# Reading a minibinder interface on a Saprospiraceae four-helix bundle protein

The target is a four-helix bundle protein from a Saprospiraceae bacterium, and the sequence used here may be one domain of it. The binder is a 67-residue minibinder with three helices, and its third helix makes most of the contacts.

Target sequence: MTLESVNENPVLRHTFEFALLVDAYTAHLYELRRYDLARQLFRSGTSIGANVFEAQHPESRQDFVHKMKIAAKEAAETNFWLLICQHRPGYPPCDHLIAKLDEINRLLSAIISSSKKAKPD

Starting binder: EKFTKEEMEEELEELLKELEEVQKNSGFSPKDVEKAKKVAERKFKNGEYSELMNYIWQRRGVIEIAQ

This is the structural model for those sequences.
Amino acid sequence: MTLESVNENPVLRHTFEFALLVDAYTAHLYELRRYDLARQLFRSGTSIGANVFEAQHPESRQDFVHKMKIAAKEAAETNFWLLICQHRPGYPPCDHLIAKLDEINRLLSAIISSSKKAKPD
Amino acid sequence: EKFTKEEMEEELEELLKELEEVQKNSGFSPKDVEKAKKVAERKFKNGEYSELMNYIWQRRGVIEIAQ
């Protein structure tokens, strides 16, 4: 997997870019000695893209949808951590992460919905 | 084994049709549509079937959002 192939796929690109933003943001949280929050946000925020990358070689439509749903679950957890960061004074600004995550949630929802539109058996 | 050539050819043809319809109806750049077609056709020609299916399913999500 190369950066060129990541850029060819919108979901891969968005989730990879988000993971890099999360990495940078959690480094700031580490400096604030918010170790538990930084670790939780880092894990959930980077797991979104990790699950999308794992879906590159799906065994079936059901396998693909399952991995997209896991990514969506991680996105929901990440949103919770970011809301905490947004609500607390003195934390670095995270509105740009929340906005990017919203775009990712819209993509994941559309992919899951359109993938489930397969002909009923 | 998981994705047969016949299945993948059918899925590819469906994506190509969806891209043509989006180009006519939504105003997607002809250049972007052509690039997407080339990526999908390359994966099919190279026998990269699981990667092609992933690409198709993700492209359908992008098409859904644009509409």

The site on the target combines three stretches: Asn7 to Arg13 near the start of the chain, Val52 to Met68 in the middle, and Arg106 to Ser115 towards the end, with Lys119 just beyond. It mixes greasy residues (Pro10, Val11, Phe64, Leu107, Ala110, Ile111) with charged ones (Glu8, Arg13, Glu59, Arg61, Arg106, Lys119).

In the starting model, the binder's Trp57 lies against the target's Pro58, Arg61 and Phe64. Gln58 hydrogen-bonds to Asn9, Arg42 forms a salt bridge with Glu8, and Ile65 covers Arg106, Leu107 and Ala110.

Every structure and verdict below is a model's computed view of the interface, not a lab measurement. In each round, mutations are made to the current lead and compared with it.

## Helix 3 along Pro10 and Ala110

The first round changes arginine 59 to methionine, on the binder's helix 3. The mutant is predicted to bind more tightly and becomes the current lead. Arg59 only grazes the target's Glu8 and Pro10, while Met59 settles against Pro10. A likely reason is that a nonpolar side chain suits proline better than a charged one. Other contacts shift too: the binder's Glu1 gains a backbone hydrogen bond with Glu59, while Trp57 loses its contact with Pro58.

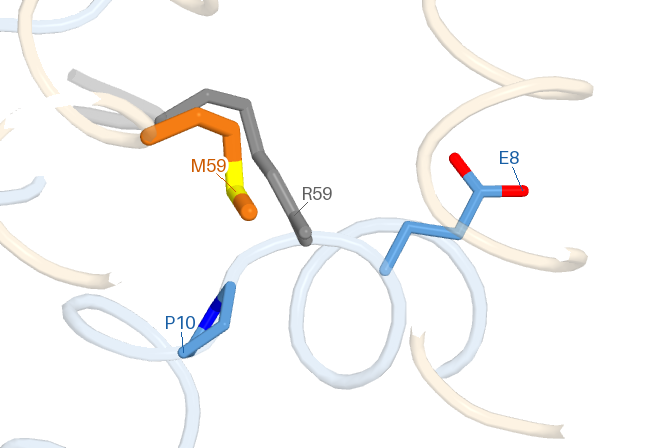
Arginine 59 to methionine, with the target's Glu8 and Pro10; the old side chain is gray, the new one orange and the target's residues blue. The close-ups each come from a single predicted structure, whose polar contacts are dashed; a bond that most other predictions lack is treated as absent in the text.

The next round pairs glutamate 41 to lysine, on helix 2, with glutamate 64 to leucine, on helix 3. The calculation favors the pair, which is carried forward. Residue 41 has no steady contact with the target before or after. Residue 64 lies against the target's Ala110 both times, and leucine is plausibly the better match for that small, nonpolar neighbor. The two mutations were not separated, so neither can claim the gain.

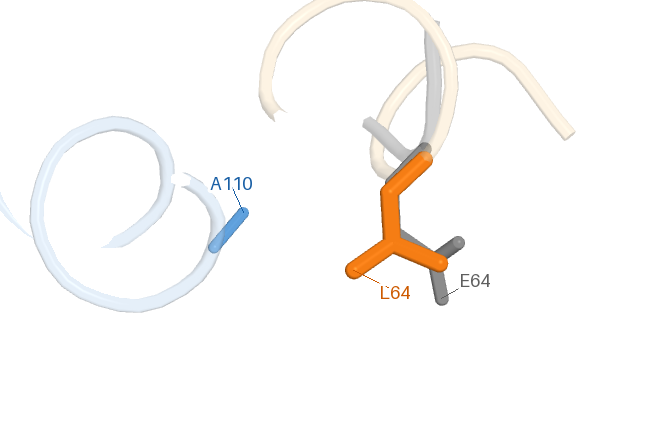
Glutamate 64 to leucine, with the target's Ala110.

Now glycine 61 to tryptophan, also on helix 3. This is predicted to destabilize the complex badly, and the current lead stays. Gly61 has only light contact with the target's Leu107, Ala110, Ile111 and Ser114, and the model cannot place Trp61 with any certainty. The probable problem is size: glycine has no side chain, and tryptophan has the largest of all.

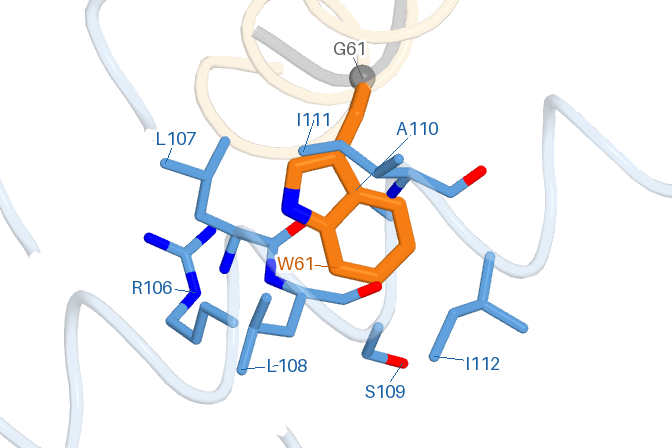
Glycine 61 to tryptophan, laid onto the earlier design's pose, with target residues Arg106 to Ile112.

## Lys119, Pro10 and the binder's first residue

This round combines glutamate 11 to asparagine, on helix 1, with valine 62 to proline, on helix 3. The double mutant is predicted to bind far more weakly and is dropped. Glu11 forms a salt bridge with the target's Lys119, and the uncharged Asn11 has no steady contact. Pro62 still touches Pro10 and Leu107, as Val62 does, so contacts at that position do not account for the drop. Proline generally fits poorly inside a helix, which may matter here, but the round cannot say which mutation does the harm.

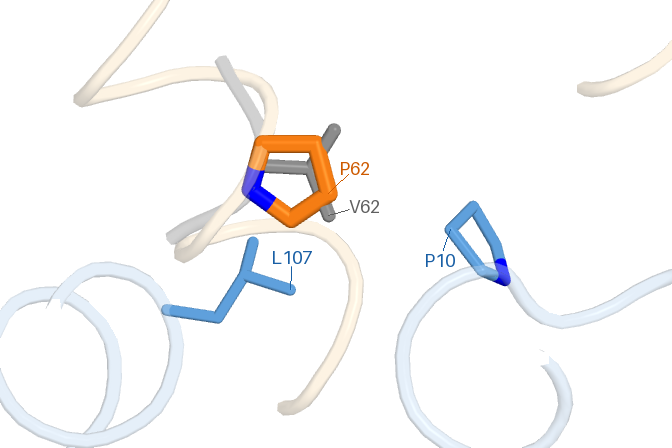
Valine 62 to proline, with the target's Pro10 and Leu107.

Next come glutamate 1 to glycine, in the loop at the binder's start, and methionine 59 to valine. The calculation strongly disfavors the pair, and the current lead holds. Glu1 merely brushes the target's Glu59, and Gly1 has no steady contact. Met59 rests on Pro10, whereas Val59 does not reach it reliably, perhaps because valine is shorter. That is the clearer loss, but the two mutations were only tried together.

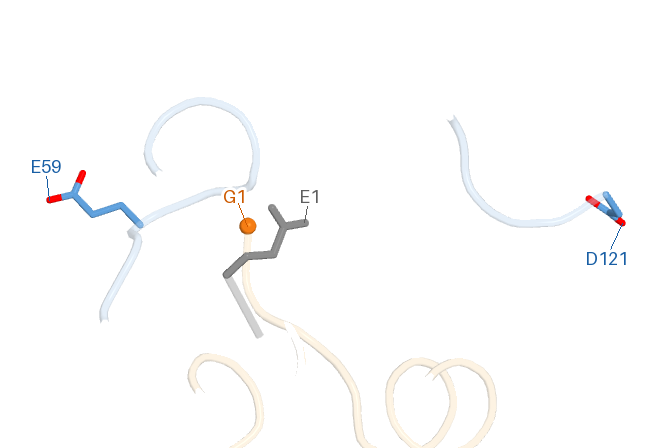
Glutamate 1 to glycine, with the target's Glu59 and Asp121.

Valine 62 to tyrosine is tested alone. It is predicted to bind more weakly, so valine stays. Tyr62 keeps both of the contacts Val62 makes, with the target's Pro10 and Leu107, while the binder's Asn54 loses its contact with Gln56. The larger, more polar ring may be a poorer fit, though the contacts at residue 62 itself do not show why.

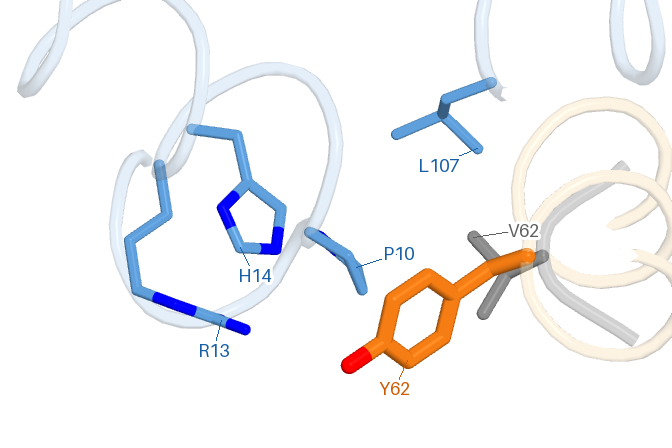
Valine 62 to tyrosine, with the target's Pro10, Arg13, His14 and Leu107.

Another pair follows: glutamate 1 to isoleucine and isoleucine 65 to glutamine, the latter near the end of helix 3. Predicted binding stays about where it was, and the current lead is kept. Ile1 gains contacts with the target's Glu59, Ser60 and Asp121. Gln65 keeps Arg106 but gives up Leu107 and Ala110, as might be expected when a polar side chain replaces a greasy one. Gains at one end may offset losses at the other, but the pair cannot prove it.

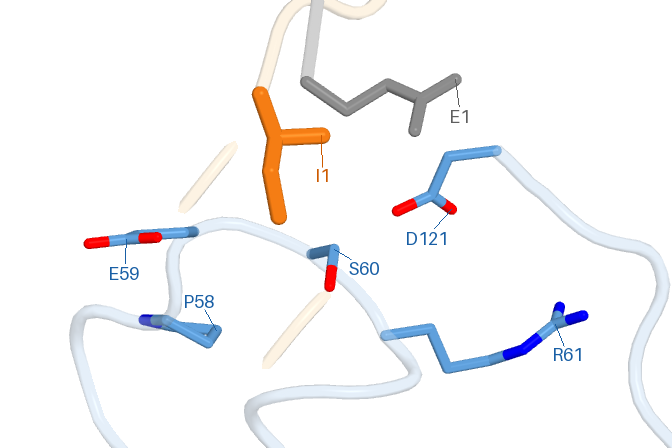
Glutamate 1 to isoleucine, with the target's Pro58, Glu59, Ser60, Arg61 and Asp121.

## Ala110 and the charged end at Lys119

Here glutamate 10 to glutamine, on helix 1, is joined by leucine 64 to methionine, on helix 3. The calculation sees little difference, and nothing is carried forward. Glu10 forms a salt bridge with the target's Lys119, which the neutral Gln10 gives up. Met64 keeps Ala110 and adds Ser114. Leucine and methionine are both nonpolar and similar in size, so an even result at residue 64 would be unsurprising.

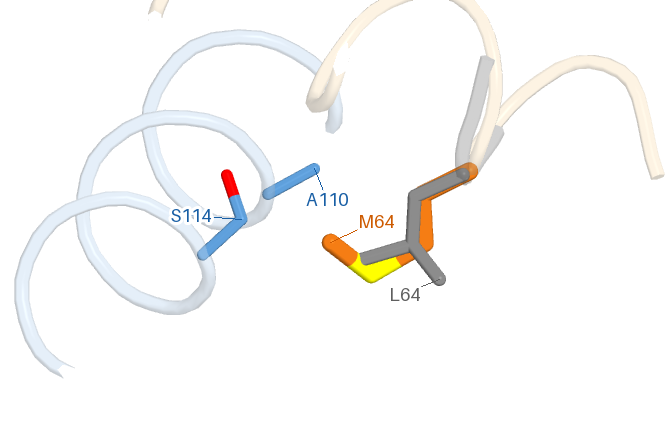
Leucine 64 to methionine, with the target's Ala110 and Ser114.

Glutamate 11 to aspartate keeps the negative charge but shortens the side chain. It is predicted to weaken binding, and the current lead remains. Glu11's salt bridge with the target's Lys119 disappears, and Asp11 has no steady contact. The likely lesson is reach: the right charge does not help if the side chain is too short to deliver it.

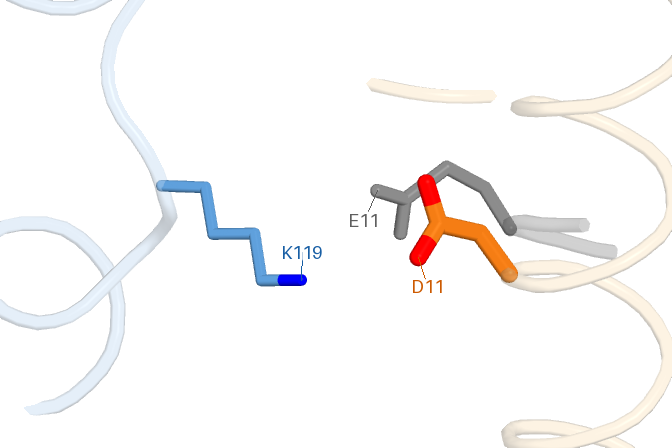
Glutamate 11 to aspartate, with the target's Lys119.

## Helix 2 at Glu8, and Val62 again

Valine 39 to lysine places a positive charge on helix 2, close to the target's Glu8. It is predicted to destabilize the complex severely, so valine is retained. Val39 lies against Glu8, but the model gives no dependable position for Lys39. Opposite charges should attract, so charge alone does not explain this result, and the contacts offer no clear reason.

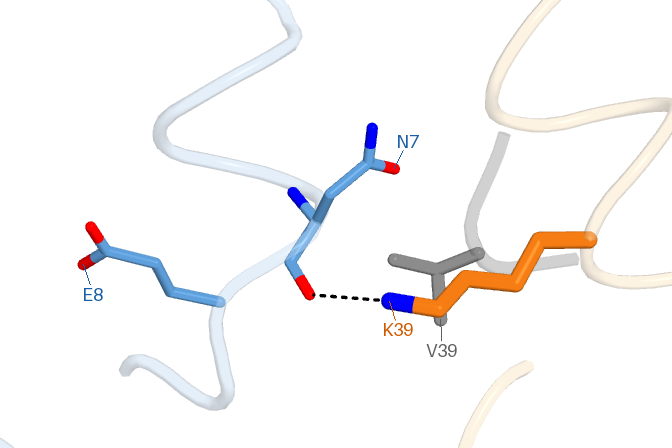
Valine 39 to lysine, with the target's Asn7 and Glu8.

Valine 62 to isoleucine is a small change, adding a single carbon. Even so, the calculation disfavors it heavily, and the current lead stands. Ile62 keeps the target's Pro10 but loses Leu107, while the backbone of the binder's Gly61 gains a hydrogen bond to Ser114. The extra bulk may fit poorly, but the lost contact seems too modest to explain so large a drop.

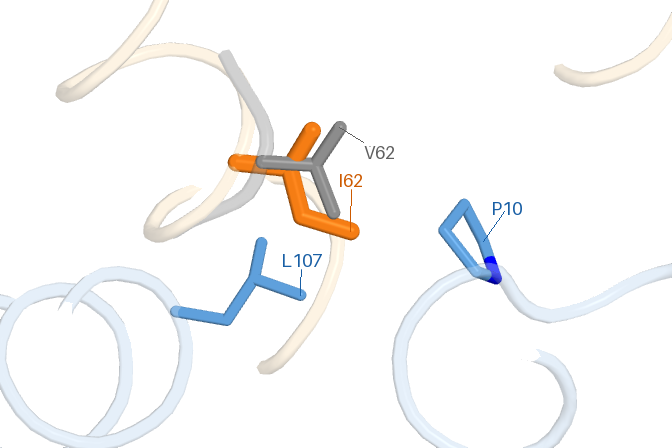
Valine 62 to isoleucine, with the target's Pro10 and Leu107.

Arginine 42 to tryptophan, on helix 2, swaps a positive charge for a large aromatic ring. The mutant is predicted to bind more weakly and is set aside. Arg42 forms a salt bridge with the target's Glu8, and Trp42 finds no steady contact to replace it. The natural inference is that an uncharged side chain cannot pair with Glu8 as arginine does.

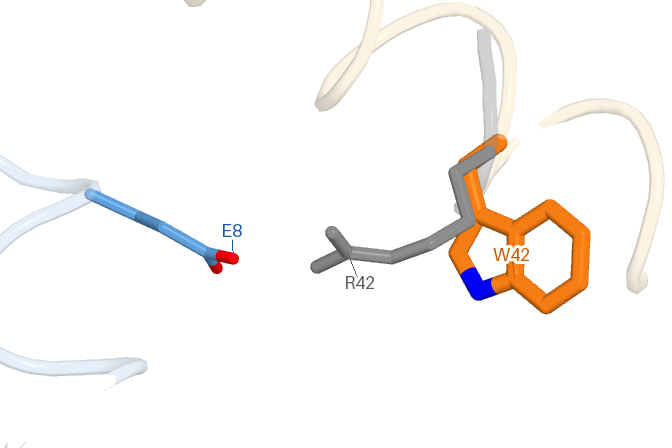
Arginine 42 to tryptophan, with the target's Glu8.

## From Arg106 to Ser114, and Lys35 near Glu8

Isoleucine 65 to leucine exchanges one greasy side chain for another of the same size. It makes almost no difference to predicted binding, and the current lead is unchanged. Leu65 keeps the target's Arg106 and Leu107 but loses Ala110, while the binder's Phe3 picks up a contact with Asp121. The similar size and polarity of the two side chains probably explain the even outcome.

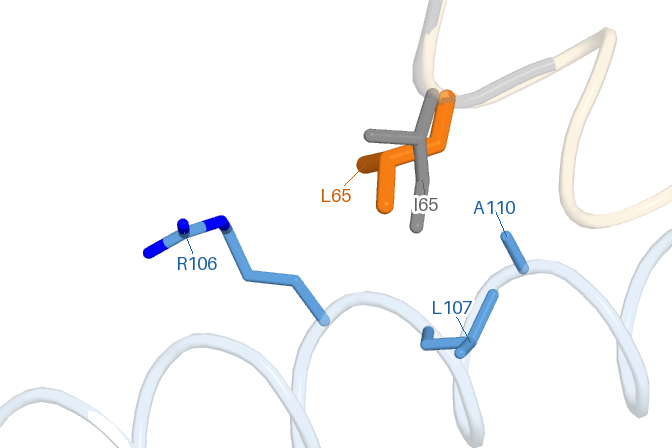
Isoleucine 65 to leucine, with the target's Arg106, Leu107 and Ala110.

Lysine 35 to histidine, on helix 2, is tried with glycine 61 to phenylalanine, on helix 3. Together they are predicted to bind much more weakly, and neither is kept. Lys35 lies against the target's Glu8, and Gly61 lightly touches the Leu107 to Ser114 surface. The model places neither new side chain reliably. Phe61 again puts a large ring where glycine has no side chain, as Trp61 did, but His35 may share the blame.

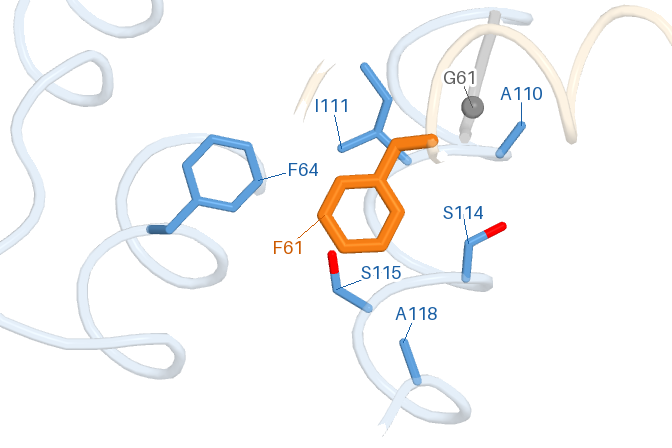
Glycine 61 to phenylalanine, with the target's Phe64, Ala110, Ile111, Ser114, Ser115 and Ala118.

Phenylalanine 3 to tyrosine, in the first loop, comes with lysine 35 to arginine. The calculation is neutral, so the current lead stays. Residue 3 has no steady contact either way. Arg35 trades Lys35's contact with the target's Glu8 for a hydrogen bond to the backbone of Asn7, and it sits near Arg13, a like charge. Lysine and arginine are both positively charged, which may be why the swap is tolerated.

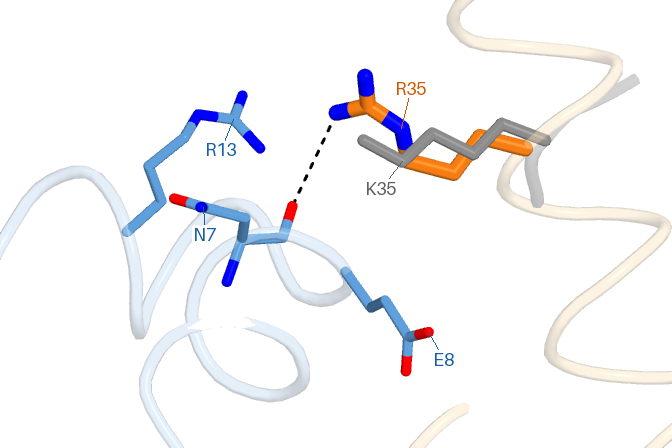
Lysine 35 to arginine, with the target's Asn7, Glu8 and Arg13.

Leucine 64 to methionine now returns on its own. Again the predicted binding is about level, and leucine remains. Met64 touches the target's Ala110 and Ser114, where Leu64 touches only Ala110. The added contact brings no visible gain, consistent with two nonpolar side chains doing much the same job. Since the earlier version with Gln10 also came out level, losing Glu10's salt bridge seems to cost little.

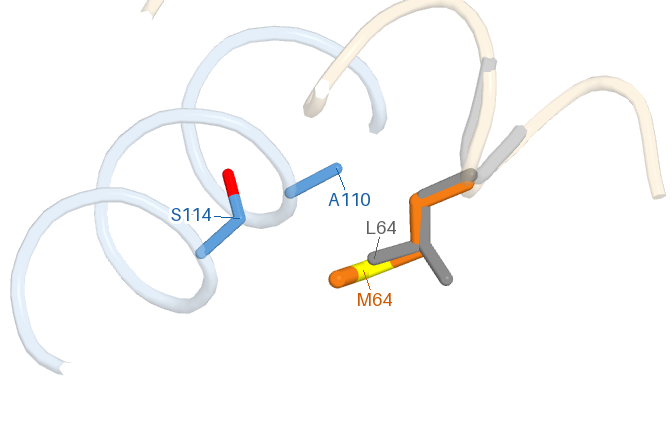
Leucine 64 to methionine on its own, with the target's Ala110 and Ser114.

## Around Gln56, Phe64 and Asn9

Asparagine 54 to alanine trims a polar side chain on helix 3. The mutant is predicted to bind far more tightly and becomes the current lead. Asn54 lies against the target's Gln56 and Phe64; Ala54 keeps both and adds Pro58. Nearby, the binder's Glu51 gains a hydrogen bond to His57, and Trp57 regains Pro58. A small nonpolar residue probably sits more comfortably beside proline and phenylalanine than a polar one does.

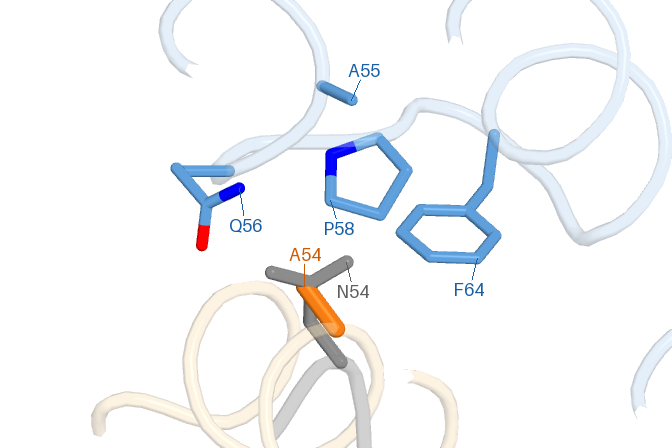
Asparagine 54 to alanine, with the target's Ala55, Gln56, Pro58 and Phe64.

Glutamine 58 to aspartate and alanine 66 to leucine, both on helix 3, are tested together. Predicted binding barely moves, and the current lead is kept. Asp58 retains the hydrogen bonds to the target's Asn9 and Gln56 but loses contact with Met68 and Ile111, as a shorter side chain might. Residue 66 has no steady contact before or after. The preserved hydrogen bonds may be what keeps the result level.

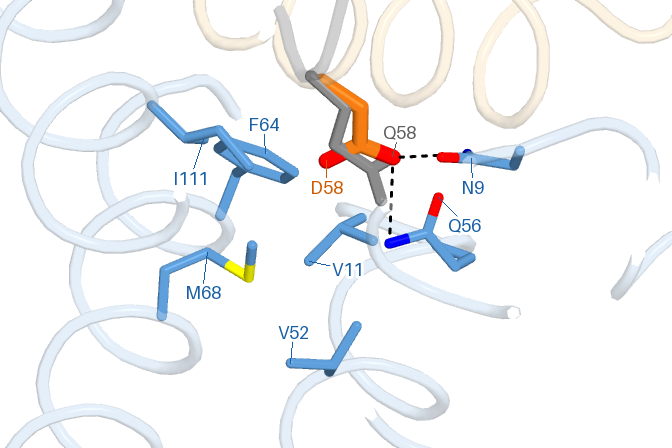
Glutamine 58 to aspartate, with the target's Asn9, Val11, Val52, Gln56, Phe64, Met68 and Ile111.

The overall best design therefore carries methionine 59, lysine 41, leucine 64 and alanine 54, and it is predicted to bind far more tightly than the starting binder.

Final binder: EKFTKEEMEEELEELLKELEEVQKNSGFSPKDVEKAKKVAKRKFKNGEYSELMAYIWQMRGVILIAQ

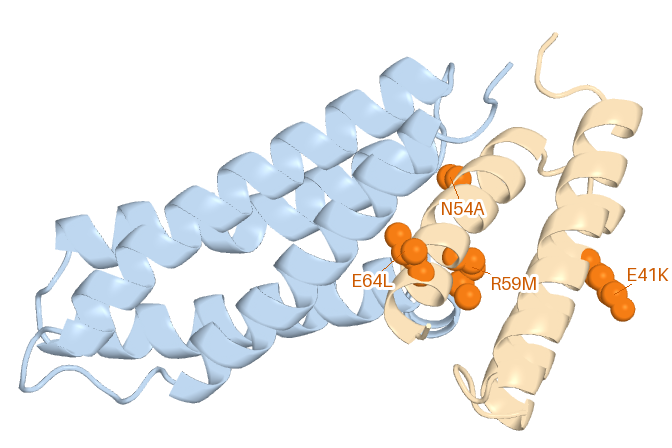
The whole final complex, with the target pale blue, the binder pale orange, and the side chains that differ from the start shown as orange spheres.

## What this target wants from a binder

The predictions favor a third helix that is mostly nonpolar where it meets the target, with a few well-placed polar contacts. At position 54, beside the target's Gln56, Pro58 and Phe64, they favor small, nonpolar alanine over asparagine. At 59, against Pro10, methionine beats arginine; valine looks poor, though it was tried only alongside Gly1. At 64, beside Ala110, leucine and methionine score alike, while leucine's advantage over glutamate arrived together with Lys41.

Position 62 is best left as valine: isoleucine and tyrosine both lose ground, and so does proline, though it came with Asn11. Position 61 favors glycine. Tryptophan fails there alone and phenylalanine fails alongside His35, so large aromatic rings are best avoided. Position 65 is more forgiving, accepting leucine alone and glutamine when paired with Ile1.

Polar contacts matter at the edges. Position 58 needs a side chain that can hydrogen-bond to the target's Asn9 and Gln56; glutamine does this, and aspartate also holds level when paired with Leu66. On helix 2, the predictions favor arginine at 42 to pair with Glu8, and valine rather than lysine at 39. A positive charge at 35 seems suitable, since arginine is tolerated there alongside Tyr3.

On helix 1, glutamate at 11 is worth keeping for its reach to the target's Lys119, whereas glutamate at 10 looks dispensable. More broadly, a new contact does not guarantee tighter predicted binding, and matching charge is not enough when the side chain is the wrong size.